Side-chain changes in a minibinder against pyridoxamine 5'-phosphate oxidase

The target is pyridoxamine 5'-phosphate oxidase from Actinomycetota, or possibly one domain of it: MDVPADLLDEHYCLLSTQGRVTARRHTAELWFVPAEGGVFLMSGSGGLTQWCLNLQNEEQGVLRVGGRAWLGRASFLQDDDPRRDAALAAFHAKYDPPGKDRTEPWTRNATVLTLVLTRQLES

The starting design is a 69-residue minibinder: PPPPLEEPPDSRGLAPEEAETVALYRAVRADLRARGYDLSAAYGEVEFSPSPAGPARFRAELERLAPRQ

Predicted complex (target, then binder):
Amino acid sequence: MDVPADLLDEHYCLLSTQGRVTARRHTAELWFVPAEGGVFLMSGSGGLTQWCLNLQNEEQGVLRVGGRAWLGRASFLQDDDPRRDAALAAFHAKYDPPGKDRTEPWTRNATVLTLVLTRQLES
Amino acid sequence: PPPPLEEPPDSRGLAPEEAETVALYRAVRADLRARGYDLSAAYGEVEFSPSPAGPARFRAELERLAPRQ
């Protein structure tokens, strides 16, 4: 499912993932850009953040944007995935001011994933 | 008490403890912006720690990395 166009200008999403050590949910605040059937998400910490580790253990998470919520399924991009460069370019276009490249050091070695949205939850 | 000044609609449906944690981290950002820090592209990834020290650590990290305007 695609994120509605009127929400694509939201600066952050919230992502809730299932804790792999405890039963607690973990929530992260992330940049996001549109992908086919969901969003691209990225981590600048080489996938060692808790939300990435949680998704590697339990691939389902809840994405929240602008008061709407979806169940999503994570799929991590391999380094040679042809979508990787396009995803990083979309992050640059959305989050860098014109003529600035504040995101490049963050995105050079980013872990990138799709979250494919499978069901809209109560809003 | 009145809701936080930056209670975004994207916190709806979180458990109260989670929503409170989100609000604390966002208040750190709001305070630093008011004090003249440029946070426009400082972070695209924030993990909300359940630890009481989480917001303080986040503030220190932002003060170290974000330029003042």

The site spans several target strands and their neighboring loops and helices. Binder residues 44 to 48 pair backbone to backbone with target Thr27, Glu29 and Trp31. The binder's first helix faces target Glu29, and its loops reach target Arg64 and Arg102. All structures and outcomes here are computed predictions, not measurements. Each trial changes the parent, meaning the best binder so far.

Trial 1 changes Asp10 to Met, Glu45 to Lys and Phe48 to Leu, and is predicted to reduce affinity sharply compared with the parent. The variant cannot be placed reliably. In the parent, Asp10 and Phe48 touch target Leu14, while Glu45, on the binder's strand, hydrogen-bonds to target Ser43, Thr49 and Trp51. Lysine probably suits these hydrogen-bond donors poorly, though its effect is not isolated.

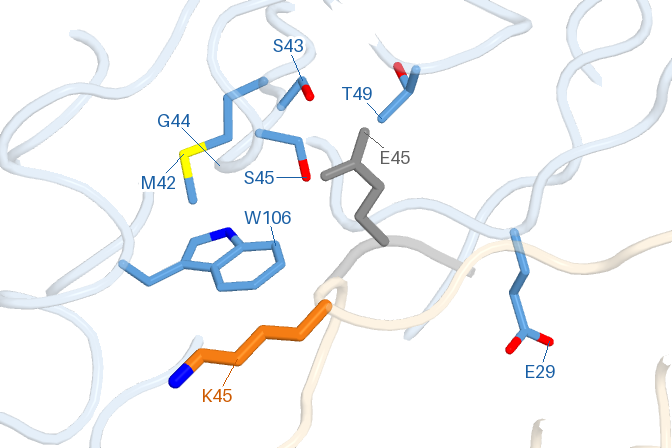
Glu45 to Lys, overlaid on the parent's pose near target Ser43 and Thr49, with the old side chain gray, the new one orange and target residues blue. These views use one predicted model apiece and draw its polar contacts as dashes; the text counts only contacts that most of the models share.

Trial 2 changes Pro8 to Trp, Ser11 to Thr and Arg12 to Ala, and the modelled interface becomes stronger. Pro8, in the binder's opening loop, has no lasting contact, whereas Trp8 lies against a target patch including Ser16, Arg25, Val62 and Leu71. Thr11 only grazes the target. Ala12 keeps the backbone bond to target Arg64 and adds one to Glu122. Burying the broad indole ring plausibly helps, but the pose also shifts. All three changes are carried forward.

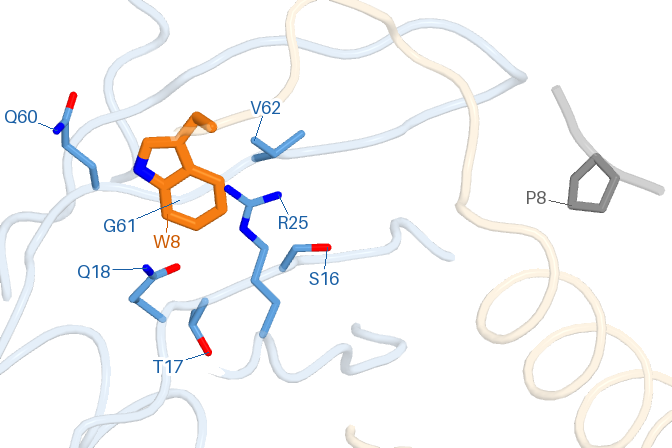
Pro8 to Trp, with the old binder overlaid on the new pose, near target Ser16, Arg25 and Val62.

Trial 3, Glu45 to Leu with Phe48 to Leu, confers greatly diminished predicted binding relative to the parent. No dependable pose emerges. Leucine cannot make the side-chain hydrogen bonds of Glu45, and at position 48 it offers target Leu14, Thr27 and Glu29 less surface than a ring. Either loss could matter.

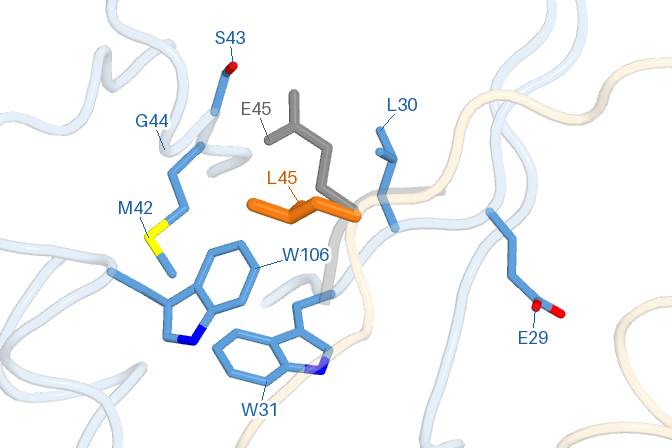
Glu45 to Leu near target Leu30, Ser43 and Trp106.

In trial 4, the variant with Glu6 to Ser, Ala12 to Arg and Phe48 to Tyr is expected to perform on par with the parent, which stays. Ser6 gives up a salt bridge to target Arg25, and Arg12 loses the backbone pairing with target Glu122. Tyr48 retains the phenylalanine's contacts and adds a hydrogen bond to target Glu29. These effects may cancel, or each may be small.

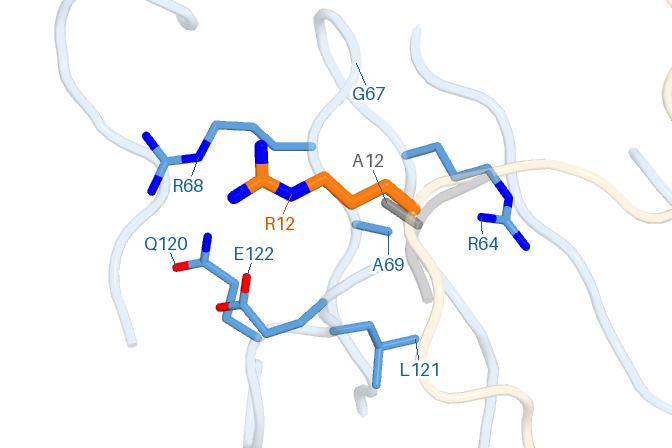
Ala12 to Arg near target Arg64, Arg68 and Glu122.

In trial 5, the binder with Glu18 to Leu and Glu45 to Ser is predicted to underperform the parent badly. Its placement is uncertain. The parent's Glu18, in the first helix, hydrogen-bonds to target Thr27, which a leucine side chain cannot do. Serine at 45 is polar, but probably too short to replace glutamate's network.

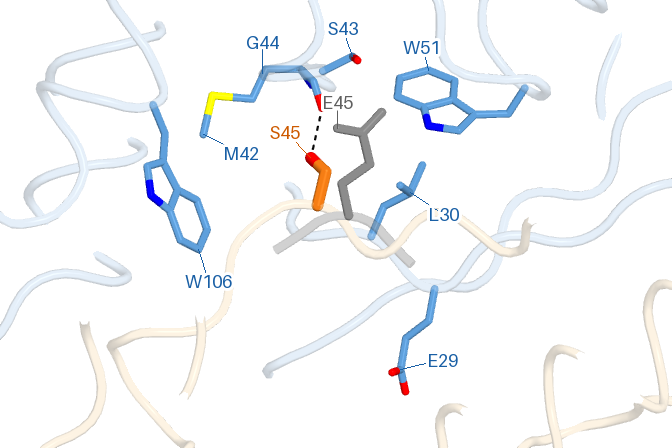
Glu45 to Ser near target Ser43, Gly44 and Trp51.

Trial 6 changes Pro9 to Leu, Arg29 to Tyr and Asp38 to Met, and is predicted to lower affinity greatly. There is no trustworthy pose to inspect. In the parent, Pro9 makes only glancing contact, but Arg29 forms a salt bridge with target Glu29, and Asp38 another with target Arg102. Removing both charge pairs is a plausible cause.

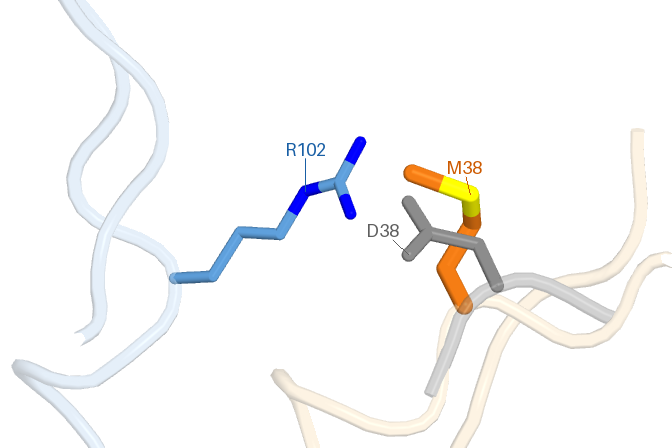
Asp38 to Met, overlaid on the parent's pose beside target Arg102.

Under trial 7's changes, Leu5 to Ile, Arg26 to Glu and Asp38 to Tyr, the computed interface becomes far weaker. The binder finds no clear position. Leu5, which rests on target Gln18 and Glu58, changes only in shape. Glu26, however, would put a negative charge where arginine pairs with target Glu29, and Tyr38 cannot keep the salt bridge to target Arg102. Mismatched charge is a likely explanation.

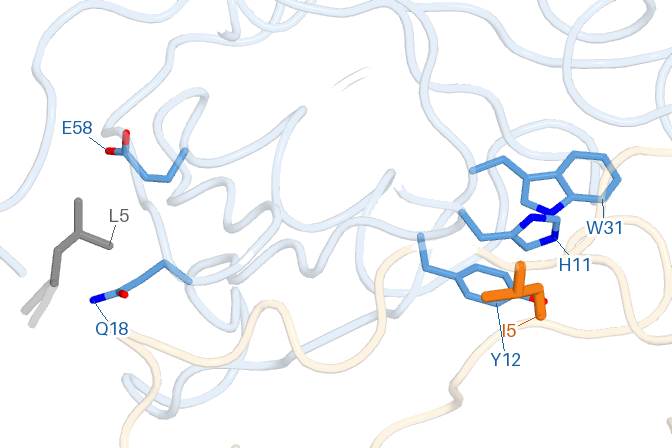
Leu5 to Ile, overlaid on the parent's pose, with target Gln18 and Glu58.

Trial 8, Tyr43 to Ser with Gly44 to Pro, confers improved predicted binding over the parent. Both sit just before the binder's strand. Tyr43 only brushes target Tyr12, whereas the smaller serine hydrogen-bonds to it. Pro44 keeps the backbone bond to target Trp31 and adds packing against that residue and target Trp106. Proline sits well on aromatic rings and may also stiffen the loop. Either change could be responsible, and both enter the parent.

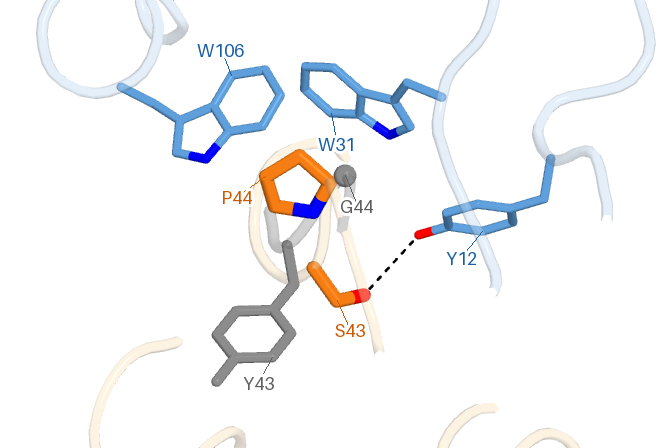
Gly44 to Pro and Tyr43 to Ser near target Tyr12, Trp31 and Trp106.

In trial 9, the Arg29 to Lys and Pro44 to Asn variant is expected to perform far worse than the parent. Lys29 keeps the salt bridge to target Glu29 but no longer lies against target Tyr12. Asn44 gains a hydrogen bond to that tyrosine, yet loses the backbone bond to target Trp31 and contact with Trp106. The new polar contact seems poor compensation.

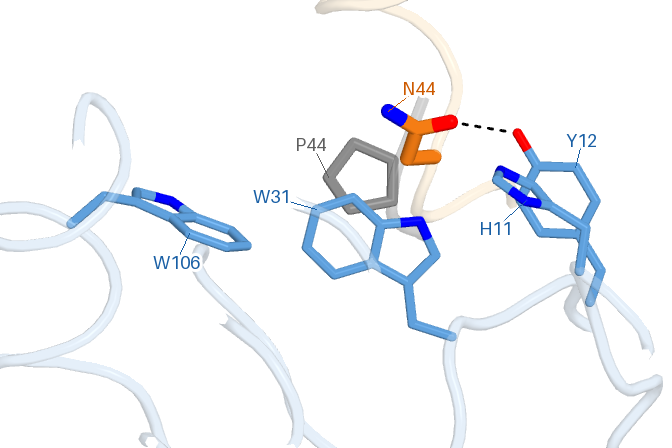
Pro44 to Asn near target Tyr12, Trp31 and Trp106.

In trial 10, the binder with Gly13 to Glu, Ala41 to Glu and Val46 to Leu is predicted to underperform the parent. Glu13 adds a backbone bond to target Arg64, and Leu46 simply keeps the strand pairing with target Glu29. In the loop, Glu41 forms a salt bridge to target Arg102 but leaves Trp31, while binder Asp38 loses its own bridge to that arginine. The added acid may merely displace an existing partner.

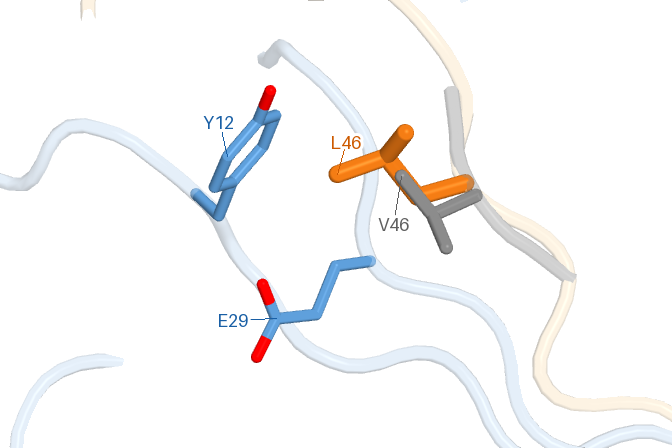
Val46 to Leu near target Tyr12 and Glu29.

Trial 11 changes Pro3 to Val and Pro44 to Leu, and is predicted to cut affinity steeply. The complex cannot be modelled with confidence. Because Pro3 has no stable target contact, suspicion falls on position 44, where leucine may fit less well against target Trp31 and Trp106 and cannot restrain the backbone as proline does.

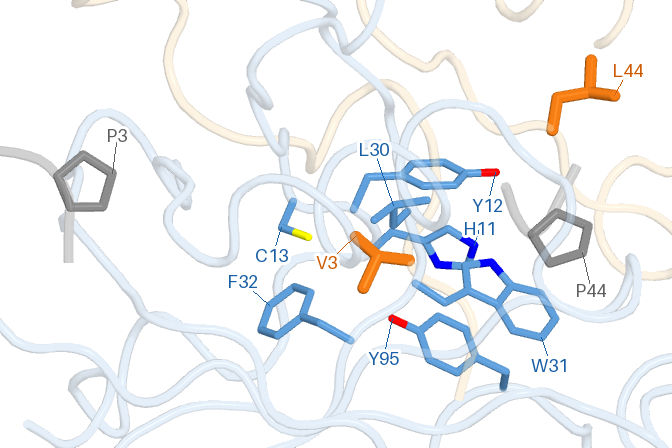
Pro44 to Leu and Pro3 to Val, overlaid on the parent's pose, with target Tyr12, Trp31 and Tyr95.

Trial 12 changes Pro9 to Ala, Asp10 to Arg and Gly13 to Glu, and the predicted interface becomes stronger. In the opening loop, Ala9 draws back from target Val62, Arg10 loses a backbone bond to target Glu122, and Glu13 gains one to target Arg64. Elsewhere, binder Glu18 gains a salt bridge to target Arg25. These mixed contacts do not clearly explain the gain, and Glu13 also appears in the poorer variant of trial 10. All three changes are kept.

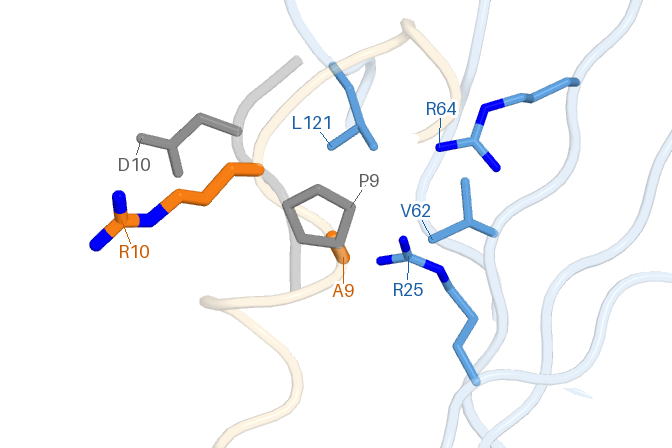
Pro9 to Ala and Asp10 to Arg near target Arg25, Val62, Arg64 and Leu121.

Trial 13, with Leu5 to Ile, Ala12 to Leu and Leu39 to Phe, confers much poorer predicted binding than the parent's. Ile5 touches more of the target around Gln60, Leu12 adds packing on target Arg68, Ala69 and Ser123, and position 39 still only skims target Tyr12. Meanwhile, binder Ala41 and Val46 lose packing on target Trp31 and Glu29, respectively. The contacts do not account well for so large a drop.

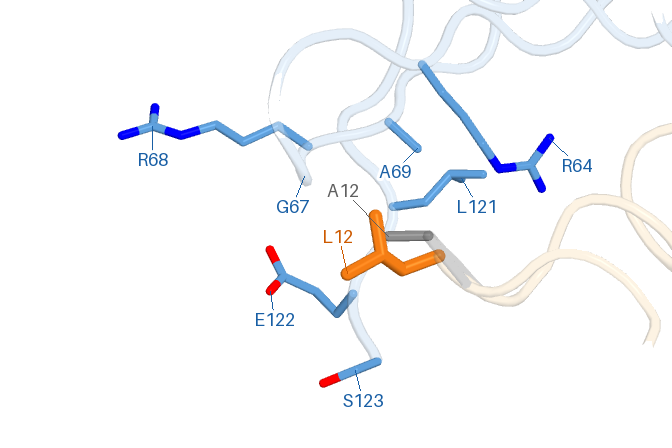
Ala12 to Leu near target Arg68, Ala69 and Ser123.

In trial 14, the variant with Ala12 to Arg, Glu47 to Gln and Ala66 to Phe is expected to fare far worse than the parent. Its pose is unresolved. Arg12 appears tolerable in trial 4, and Ala66 has no persistent contact. That points tentatively to strand residue Glu47, which hydrogen-bonds to the backbone of target Gln50 and Trp51. A carboxylate can accept bonds through both oxygens, whereas glutamine has one side-chain oxygen and no charge.

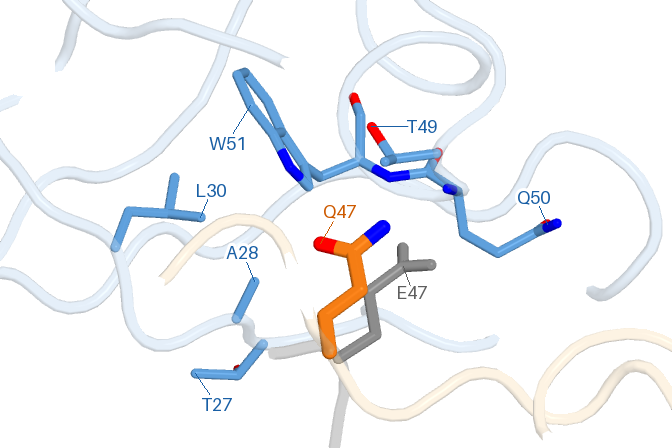
Glu47 to Gln near target Thr49, Gln50 and Trp51.

In trial 15, the binder with Ala9 to Lys, Arg29 to Lys and Phe48 to Met is predicted to fall short of the parent. Lys9 gains a salt bridge to target Glu58 and a hydrogen bond to Gln60. However, Lys29 again lets go of target Tyr12, and Met48 loses the ring's contact with target Leu14. Preserving charge or hydrophobicity without the original shape seems insufficient.

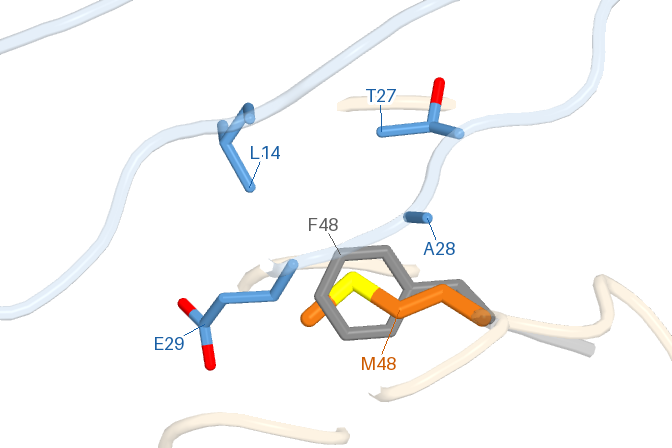
Phe48 to Met near target Leu14, Thr27 and Glu29.

Trial 16 changes Leu5 to Ala, Arg26 to Lys and Ala41 to Lys, and is predicted to reduce affinity greatly. Ala5 still touches target Gln60, but Lys26 fails to hold the salt bridge to target Glu29. Lys41 loses alanine's packing on target Trp31 and Arg102 and its backbone bond to Trp106. A long, positive side chain may be both crowded and repelled there.

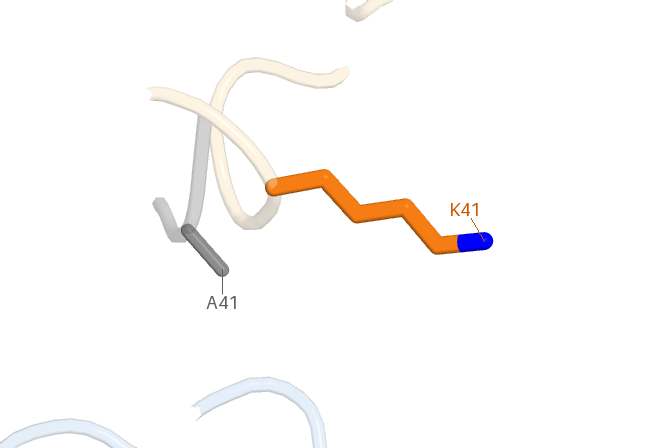
Ala41 to Lys, with the old binder overlaid on the new pose and no target residue near enough to draw.

Under trial 17's changes, Glu45 to Ile and Val46 to Arg, the modelled interface becomes far weaker. Ile45 loses the hydrogen bonds to target Ser43, Gly44, Ser45 and Trp51. It also takes over the backbone pairing with target Glu29, leaving Arg46 with only faint contact, which suggests that the strand slips out of register.

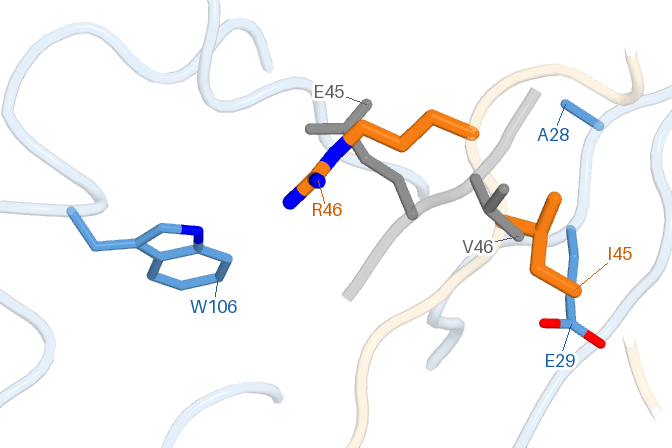
Glu45 to Ile and Val46 to Arg, with the old binder overlaid on the new pose, near target Ala28, Glu29 and Trp106.

The best design comes from trial 12 and includes the changes of trials 2 and 8. It has a confidently modelled interface and is predicted to bind far better than the start: PPPPLEEWARTAELAPEEAETVALYRAVRADLRARGYDLSAASPEVEFSPSPAGPARFRAELERLAPRQ

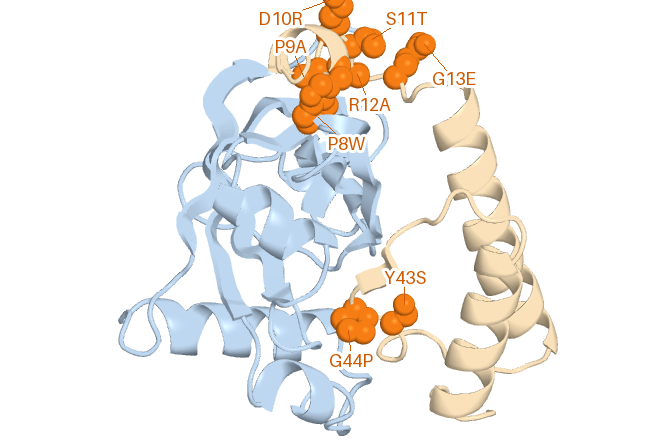
The final complex, with the target pale blue, the binder pale orange and side chains that differ from the start as orange spheres.

The predictions favor a binder strand paired with the target around Glu29, with binder Glu45 and Glu47 accepting hydrogen bonds near target Ser43 and Trp51. They favor an aromatic ring at binder position 48, arginines at 26 and 29 facing target Glu29, and Asp38 facing target Arg102. Compact Ala41, Ser43 and Pro44 in the binder suit the aromatic patch of target Tyr12, Trp31 and Trp106. In the opening loop, the favored design has a broad Trp8, a small Ala12 and backbone bonds to target Arg64 and Glu122.

Because every trial combines changes, these individual preferences remain inferences. The predictions argue against replacing either strand glutamate, swapping the helix arginines for lysine, adding long charged side chains at 41, or giving up Pro44.